Client: The target is the carrier domain-containing protein from Actinomycetes, and the binder is a nanobody, with each chain numbered sequentially.
Target sequence: MSDRKTQADIEDDLRKVIAEIFPHQQVELTSATPLFNGGLSLNSTQMIELTLAFETFYDIELEPELLTTENFATLGSLSELLEELLDDEVSPV
Starting nanobody: QVQLQESGGGLVQAGGSLRLSCTTSGLTSSTRASSWFRQAPGEEREFVGAIRRLTGTTDYADSVKGRFTISRDNAKNTFYLQMNSLKTEDTAVYYCAAREERPSYNPEEYDYWGQGTQVTVSS

The two are predicted to dock like this:
């Protein structure tokens, strides 16, 4: 059975991705940190860059219907979406 | 306080269709899976299907796949079970349930339950 990433694992992955693509940003990245409208304060170009970066990191394509302000509000909310997207099993027990 | 309430049950002829609704209240972002179970007399509750909150991905038991469809309306805090091509074997009390993790085939893993709605399929 393959290793499952938790929300915390994904938040760590995204911290690495953000540090790579935005190397000069100094915002502390917690679950509550906003991605736009505060926190990282990403503009639309940077949100596209982030999305492409994590799609490459996970080898996925995010369906356009999932590109919502709710899903992208914070590091935590994006990590919840990705946790659910990457986990395609139904628990046997 | 979390509450789930089923509606839409009733009597329907075999081959017919019926749509069940599950209205939720008091449950917000913590729910990850919303599921339907059913229980025929003298049997244990059995998984029918589920929908995941964020992606909308659905999963179905083999016995209903292709005939039943789960959908949701987040603005109304409601998810649905559309049942088509109904068979007498589908006669059961249908329950909606919710869970703070991925869906599970095991009803004992679910935190929140409705009271059930009867579906009777006549020949």
């Amino acid at each position: 059975m393959s290793d499952r990433k938790t929300q915390a694992d994904i938040e760590d992955d995204l911290r690495k991705v953000i540090a790579e693509i935005f190397p000069h940003q100094q915002v502390e990245l917690t679950s509550a940190t906003p991605l736009f409208n505060g926190g990282l304060s990403l503009n639309s170009t940077q949100m596209i860059e982030l999305t492409l970066a994590f799609e490459t990191f996970y080898d996925i394509e995010l369906e356009p219907e999932l590109l919502t302000t709710e899903n992208f509000a914070t590091l935590g909310s994006l990590s919840e979406l990705l946790e659910e997207l990457l986990d395609d099993e139904v628990s046997p027990v | 306080q979390v509450q789930l309430q089923e509606s839409g049950g009733g009597l329907v002829q075999a081959g017919g269709s019926l749509r069940l609704s599950c209205t939720t209240s008091g449950l917000t972002s913590s729910t990850r899976a919303s599921s339907w179970f059913r229980q025929a007399p003298g049997e244990e509750r059995e998984f029918v299907g589920a929908i995941r909150r964020l992606t909308g991905t659905t999963d179905y038991a083999d016995s209903v796949k292709g005939r039943f469809t789960i959908s949701r309306d987040n603005a109304k805090n409601t998810f649905y079970l559309q049942m088509n091509s109904l068979k007498t074997e589908d006669t059961a009390v249908y329950y909606c349930a919710a869970r703070e993790e991925r869906p599970s085939y095991n009803p004992e893993e679910y935190d929140y339950w409705g009271q059930g709605t009867q579906v009777t399929v006549s020949s």
Every structure and every ranking discussed here is computed; none of it has been measured. First variant: R53->H + T55->W + P103->W. What do these binder residues do, and what follows?

Consultant: In the starting design, R53 forms a salt bridge with target E80. T55 sits against target L66, E84 and L85 and hydrogen-bonds to E84 through both backbone and side chain. P103 lies on target V90 and pairs backbone to backbone with S91. The variant is a much poorer predicted binder, so the start remains the best design so far. The model finds no reliable placement, so there are no new contacts to read. Tryptophan's bulk may crowd the site, but the three mutations can't be separated.

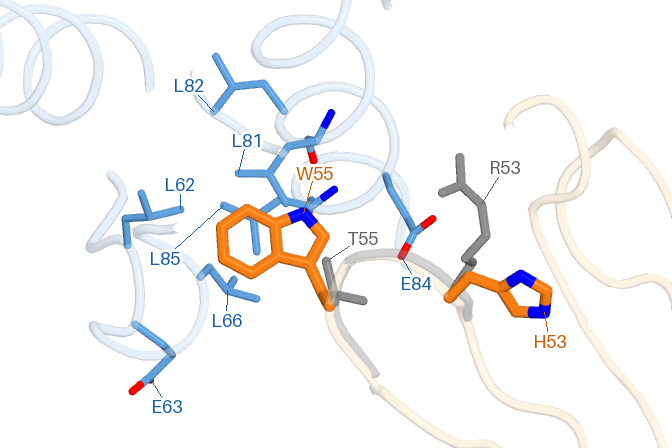
Binder mutations R53->H and T55->W laid onto the earlier design's pose, with the old side chains gray, the new ones orange and target residues including L66, L81, E84 and L85 blue. These views use one predicted model apiece and draw its polar contacts as dashes; the text counts only contacts that most of the models share.

Client: Next, from the same start, R102->Y + Y105->V?

Consultant: R102 forms a salt bridge with target D87 and touches R4, E89 and S91, although R4 is a like charge nearby. Y105 rests on target V90 and shares a backbone pairing with S91. Predicted binding is far weaker with both mutations, and the start is kept. Again the computed complex is too uncertain to show what replaces those contacts. Tyrosine lacks arginine's positive charge, so losing the bridge to D87 may contribute.

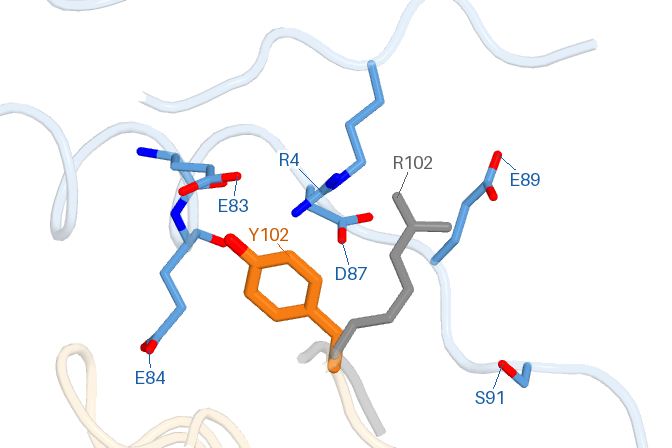
Binder mutation R102->Y, shown with target residues R4, E83, E84, D87, E89 and S91.

Client: And T55->I + G56->A + P103->G?

Consultant: T55 and P103 have the roles already described, at target E84 and its neighbours and at V90 and S91. G56 makes only slight contact with target E84. Computed binding goes down sharply, so none of the three is carried forward. The model doesn't settle on a pose here either. Isoleucine can't replace threonine's side-chain hydrogen bond to E84, which is one possible factor among three mutations.

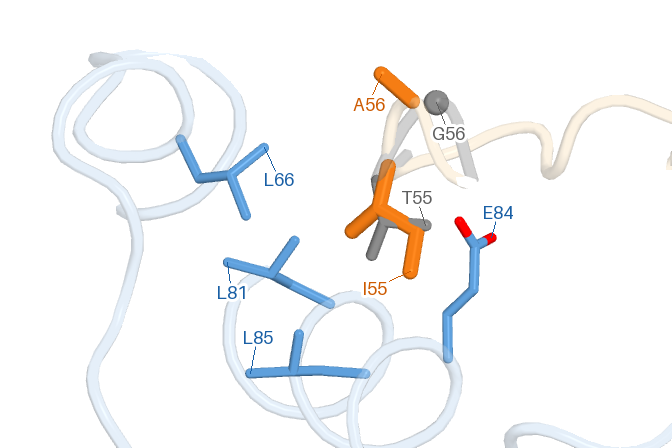
Binder mutations T55->I and G56->A laid onto the earlier design's pose, near target L66, L81, E84 and L85.

Client: What about D59->Y + R102->K?

Consultant: D59 touches target V90, while R102 bridges to D87 and reaches R4, E89 and S91. This variant is inferior by the score, plainly but not drastically, and the start stays in place. Y59 keeps V90 and adds a hydrogen bond to target D88. K102 keeps the salt bridge with D87 and the contact with S91, but loses R4 and E89. Elsewhere, binder R52 loses its contact with D88 and its side-chain hydrogen bond to the backbone of E89. A positive charge at 102 is apparently not enough to preserve the wider network.

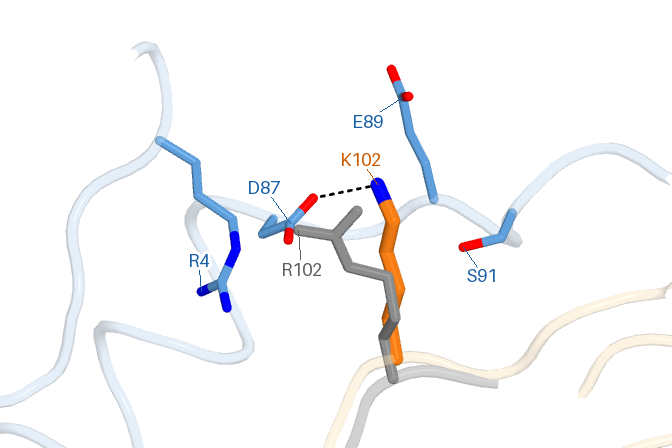
Binder mutation R102->K, shown with target residues R4, D87, E89 and S91.

Client: Then R102->S + E109->V?

Consultant: R102 is the same D87-bridging arginine, and E109 has no steady contact with the target. The score is essentially unchanged, so the start is retained. S102 makes a hydrogen bond to target D87 in place of the salt bridge, and V109 now touches V93. Binder R32 adds a salt bridge with E80, F47 reaches V90, and the side chain of S104 hydrogen-bonds to the backbone of V93. These gains may offset the lost charge pairing at 102.

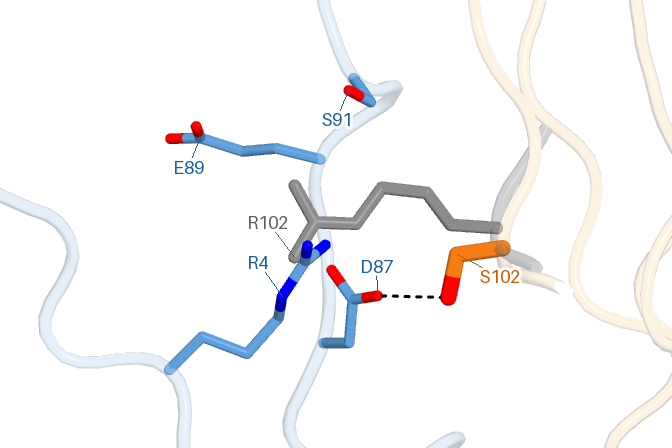
Binder mutation R102->S, shown with target residues R4, D87, E89 and S91.

Client: Does D59->L + E109->M change the picture?

Consultant: D59 lies against target V90, and E109 makes no lasting contact. The pair is a poorer predicted binder than the start, which is kept. L59 still touches V90 and M109 gains V93, yet binder R52 loses its contact with D88 and its side-chain hydrogen bonds to the backbone of D87 and E89. The added nonpolar contact probably doesn't make up for those polar losses.

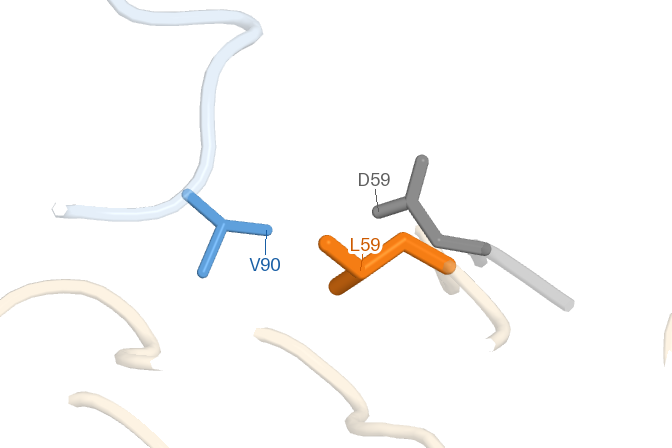
Binder mutation D59->L, shown with target residue V90.

Client: Now R102->Y + S104->R + N106->L?

Consultant: R102 holds target D87, S104 only grazes V90 and S91, and N106 rests on V93. The variant is predicted to bind much more weakly, leaving the start as the best design so far. Without a dependable pose, the fate of each contact is unknown. Loss of the positive charge facing D87 may matter, but three mutations changed together.

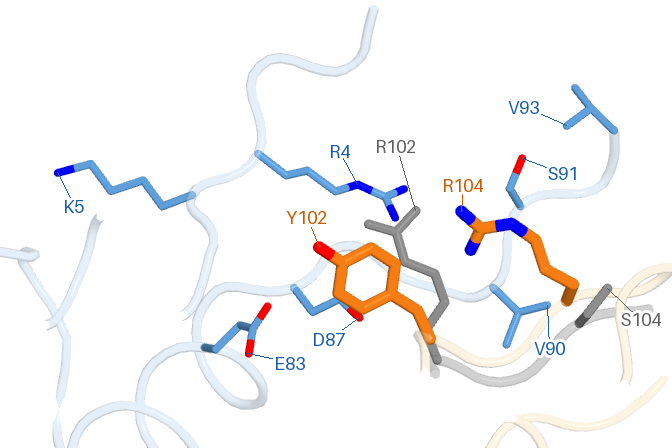
Binder mutations R102->Y and S104->R, shown with target residues including R4, E83, D87, V90, S91 and V93.

Client: And P103->D + N106->I?

Consultant: P103 contacts target V90 and pairs with the backbone of S91; N106 contacts V93. By the score the result is far inferior, and both original residues stay. The modelled interface is not reliable enough to interpret. Aspartate puts a charge where proline met nonpolar V90, a plausible problem, though N106->I may share the blame.

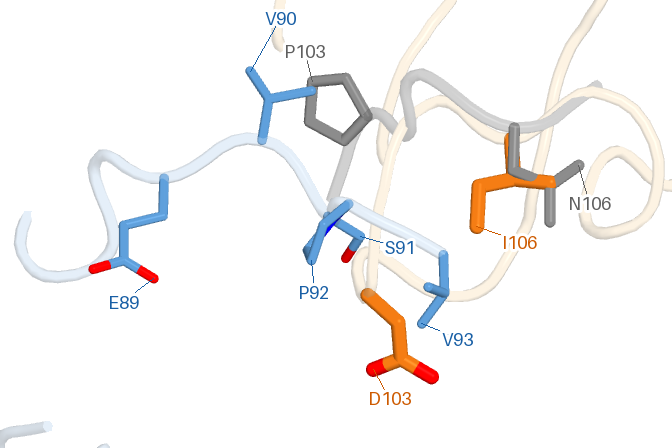
Binder mutations P103->D and N106->I laid onto the earlier design's pose, near target E89, V90, S91, P92 and V93.

Client: What of R32->T + R53->K + S104->T?

Consultant: R32 forms a salt bridge with target E83, R53 forms one with E80, and S104 brushes V90 and S91. Computed binding drops a long way, and the start is kept. No trustworthy pose emerges. Threonine at 32 has no charge to offer E83, which is a likely weakness, but the trio doesn't isolate it.

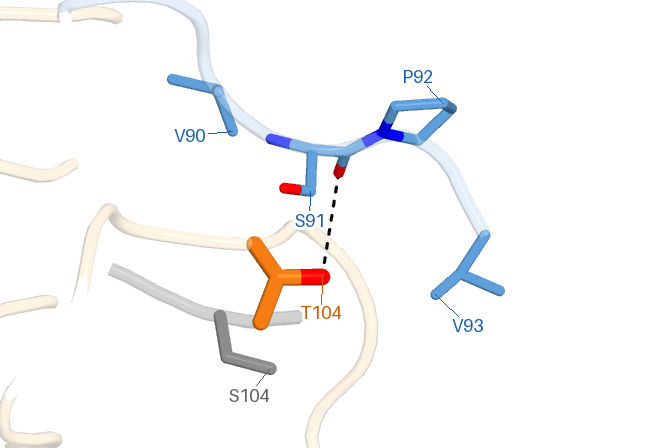
Binder mutation S104->T, shown with target residues V90, S91, P92 and V93.

Client: Still from the start, L54->R + T55->A + S104->T?

Consultant: L54 touches target E80, L81 and E84, with a backbone hydrogen bond to E84. T55 covers L66, E84 and L85 and hydrogen-bonds to E84, while S104 is only lightly engaged. This variant is a better predicted binder, so R54, A55 and T104 are all carried forward.

R54 forms a salt bridge with target E80, hydrogen-bonds to N71, touches S77 and L81, and keeps the backbone bond to E84. A55 keeps its own backbone bond to E84 and its contacts with E84 and L85. T104 touches S91, and its side chain hydrogen-bonds to the backbone of S91 and V93. Elsewhere, R32 touches E80, F47 reaches V90, and R52 trades its D88 contact for a salt bridge with D87. New charge pairing at E80 probably helps, though credit belongs to the group.

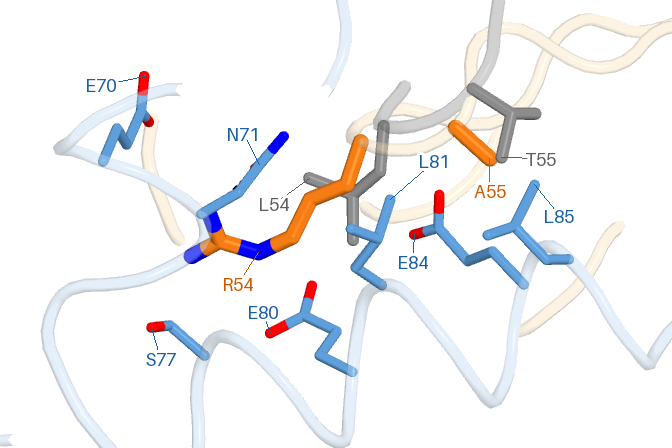
Binder mutations L54->R and T55->A, shown with target residues including N71, S77, E80, L81, E84 and L85.

Client: On that new best, R54->S + D59->L?

Consultant: R54 now has the salt bridge with target E80 and the contacts just described; D59 touches V90. The variant is inferior by the score, so R54 and D59 remain. S54 keeps a hydrogen bond to E80, contacts with E80 and L81, and the backbone bond to E84, but loses N71 and S77. L59 still meets V90. E109 gains V93, while Y105 loses its backbone pairing with S91. Smaller, uncharged serine can't replace arginine's salt bridge, a likely part of the loss.

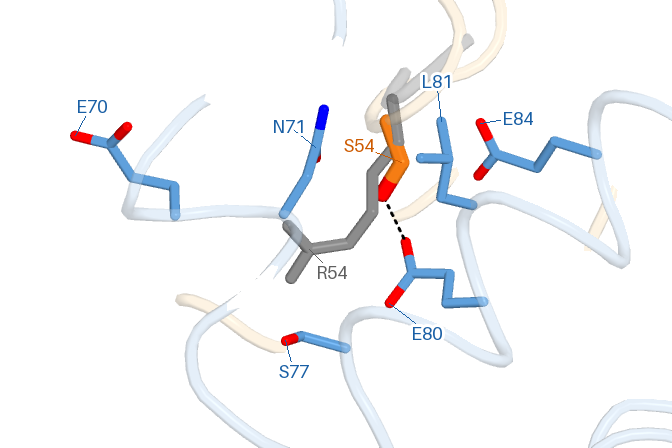
Binder mutation R54->S, shown with target residues E70, N71, S77, E80, L81 and E84.

Client: How about R54->P + R102->Y + Y105->F?

Consultant: R54 bridges to target E80. R102 bridges to D87, hydrogen-bonds to S91 and the backbone of E89, and touches R4. Y105 holds V90 and S91. With all three changed, binding is predicted to be much weaker, and the best design so far is unchanged.

This time there is a pose to read. P54 touches E80, L81 and E84 but loses its backbone bond to E84. Y102 touches E83 and D87; F105 adds P92 while keeping V90 and the S91 pairing. The backbones of G56 and T57 gain hydrogen bonds to E84, A55 swaps L85 for L66, and R32 loses E80. Removing two positive charges from an acidic site probably costs more than these gains return.

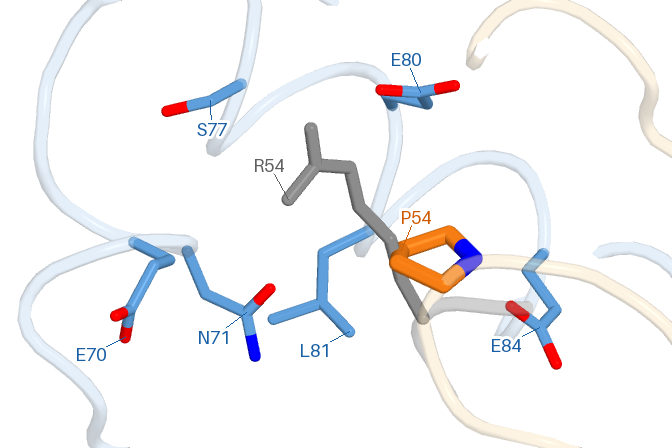
Binder mutation R54->P, shown with target residues E70, N71, S77, E80, L81 and E84.

Client: And R102->L + Y105->I?

Consultant: The old residues are the same R102 and Y105, anchored at target D87 and at V90 and S91. Computed binding goes up, and both mutations are carried forward. L102 gives up the salt bridge and instead touches E83, E84 and D87. I105 meets V90 and P92 and keeps the backbone pairing with S91. R32 also gains a contact with E84 and a side-chain hydrogen bond to the backbone of E80, while R52 loses its bond to the backbone of E89. Removing the like charge near target R4 may help, but the pair isn't separated.

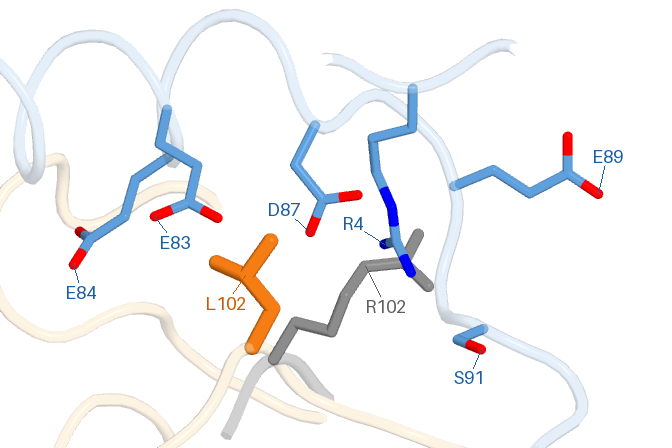
Binder mutation R102->L, shown with target residues R4, E83, E84, D87, E89 and S91.

Client: From there, L102->N + E109->Y?

Consultant: L102 touches target E83, E84 and D87, and E109 only skims V93. This is a poorer predicted binder, so L102 and E109 stay. N102 hydrogen-bonds to the backbone of E83 and keeps D87, but loses E84; Y109 makes fuller contact with V93. Smaller, polar asparagine may fill this spot less well than leucine, though Y109 could also contribute.

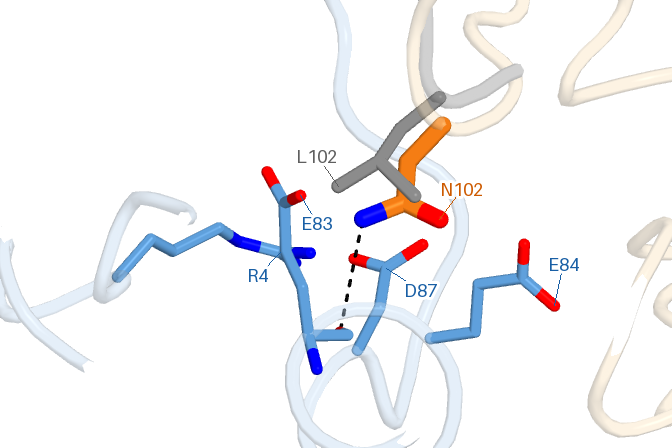
Binder mutation L102->N, shown with target residues R4, E83, E84 and D87.

Client: Next, A55->P + T57->V?

Consultant: A55 makes a backbone hydrogen bond to target E84 and touches E84 and L85; T57 meets those two only lightly. The variant is much inferior by the score, and A55 and T57 are retained. The predicted complex is too unsettled to show any replacement contacts, so neither mutation can be singled out and the cause stays open.

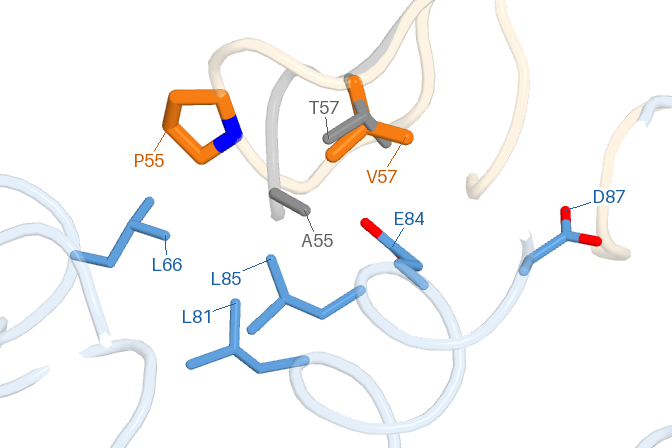
Binder mutations A55->P and T57->V laid onto the earlier design's pose, near target L66, L81, E84, L85 and D87.

Client: What happens with R54->Q + I105->H?

Consultant: In the best design so far, R54 bridges to target E80, hydrogen-bonds to N71 and the backbone of E70, and touches S77, L81 and E84. I105 covers V90 and P92. Binding is predicted to be weaker, so both residues stay. Q54 hydrogen-bonds to the backbone of S77 and keeps L81 and E84, including the backbone bond, but loses the salt bridge. H105 adds S91 and a side-chain bond to the backbone of V90, keeping its earlier contacts. R53 loses a backbone bond to E84. The missing charge at 54 is a probable cost.

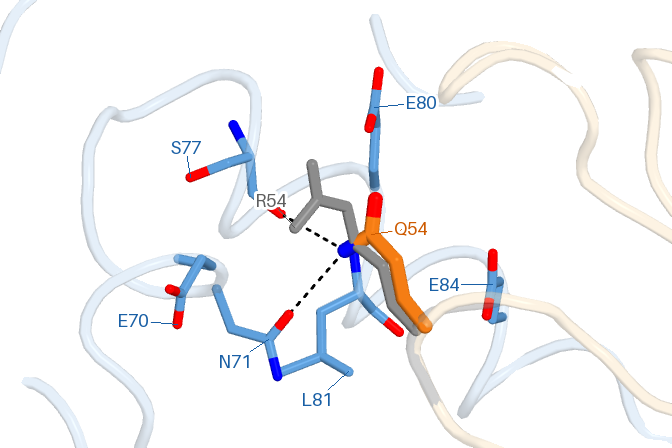
Binder mutation R54->Q, shown with target residues E70, N71, S77, E80, L81 and E84.

Client: And T31->I + I105->M?

Consultant: T31 has no steady contact with the target, and I105 sits on V90 and P92 while pairing with the backbone of S91. The variant is superior by the score, so I31 and M105 are carried forward. I31 still makes no steady contact, and M105 preserves all of I105's. D59 gains a side-chain hydrogen bond to the backbone of V90, while R53 loses its salt bridge with E80. The contacts don't clearly explain the gain.

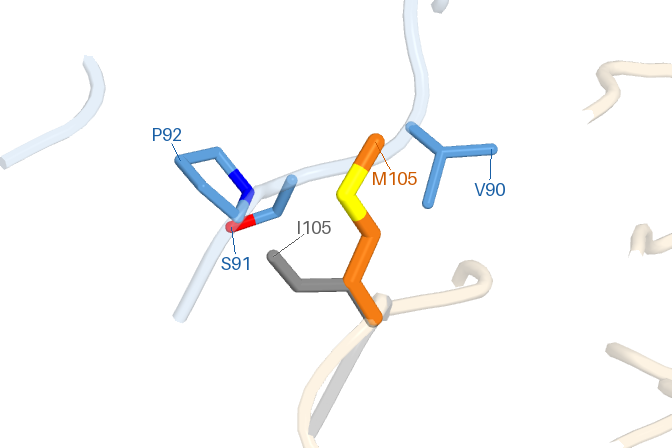
Binder mutation I105->M, shown with target residues V90, S91 and P92.

Client: On this design, R32->N + T104->S?

Consultant: R32 forms salt bridges with target E83 and E84, touches E80 and E84, and hydrogen-bonds to the backbone of E80. T104's side chain bonds to the backbone of S91 and V93. Computed binding falls steeply, so R32 and T104 are kept. N32 has only faint contact with E80 and E84, and S104 keeps V93 but loses S91. R53 regains its salt bridge with E80, while A55 loses E84. Smaller, uncharged asparagine gives up arginine's charge pairing, a likely major cost.

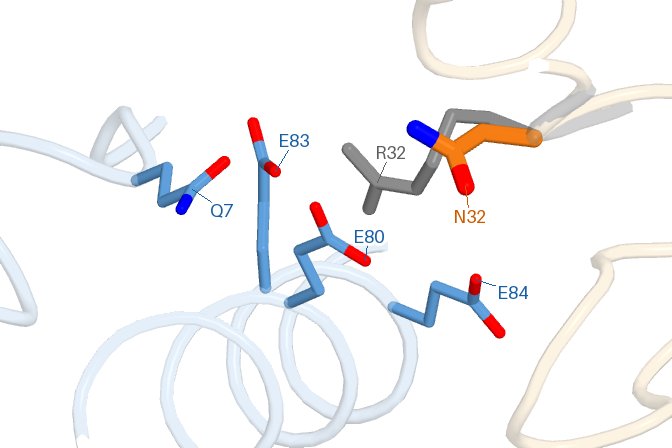
Binder mutation R32->N, shown with target residues Q7, E80, E83 and E84.

Client: Which design stands as the overall best?

Consultant: The one carrying T31->I, L54->R, T55->A, R102->L, S104->T and Y105->M, the last reached by way of isoleucine. It is a far better predicted binder than the start.
Final nanobody: QVQLQESGGGLVQAGGSLRLSCTTSGLTSSIRASSWFRQAPGEEREFVGAIRRRAGTTDYADSVKGRFTISRDNAKNTFYLQMNSLKTEDTAVYYCAAREELPTMNPEEYDYWGQGTQVTVSS

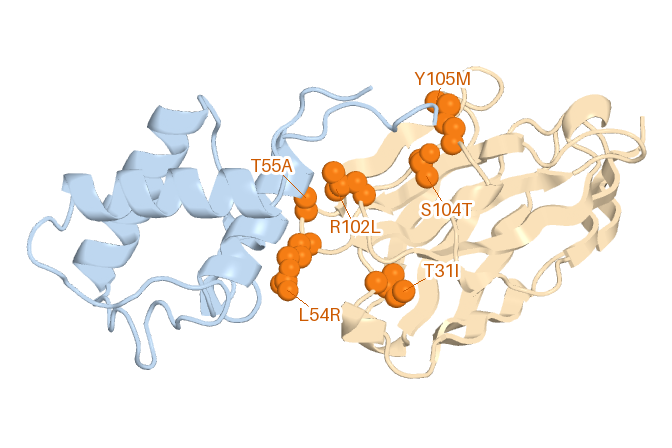
The whole final complex, with the target pale blue, the binder pale orange and the side chains that differ from the start as orange spheres.

Client: So what does this target want from a binder?

Consultant: The predictions favor positive charge against its acidic patch. Arginine at binder 32 serves target E80, E83 and E84, and arginine at 54 serves E80. Uncharged replacements at either position always accompany a loss from an arginine-bearing design, though always alongside other mutations. R52, never varied, bridges to D87. R53 is less clear: its salt bridge with E80 is absent from the best design.

Position 55 favors a small residue whose backbone bonds to E84. Alanine is in the best design; tryptophan, isoleucine and proline appear only in variants that fare badly, each in company.

Position 102 favors leucine beside E83, E84 and D87. Serine is about level with the original arginine, while lysine, asparagine and tyrosine occur in weaker variants. Charge there isn't required, and lies close to target R4.

At the target's V90 to V93 stretch, position 105 favors a flexible or branched nonpolar side chain: isoleucine and then methionine accompany gains, whereas histidine accompanies a loss. Valine and phenylalanine were tried only alongside R102->Y, so they remain unresolved. Threonine at 104 suits the backbone of S91 and V93, but can't rescue a variant that also changes R32 and R53.

It seems prudent to keep P103, N106 and D59, since every variant changing them does worse, though none isolates them. Extra contact with V93 from position 109 brings no clear benefit. Above all, avoid trading the arginines at 32 and 54 for smaller, uncharged residues, and don't assume that more contacts mean stronger predicted binding.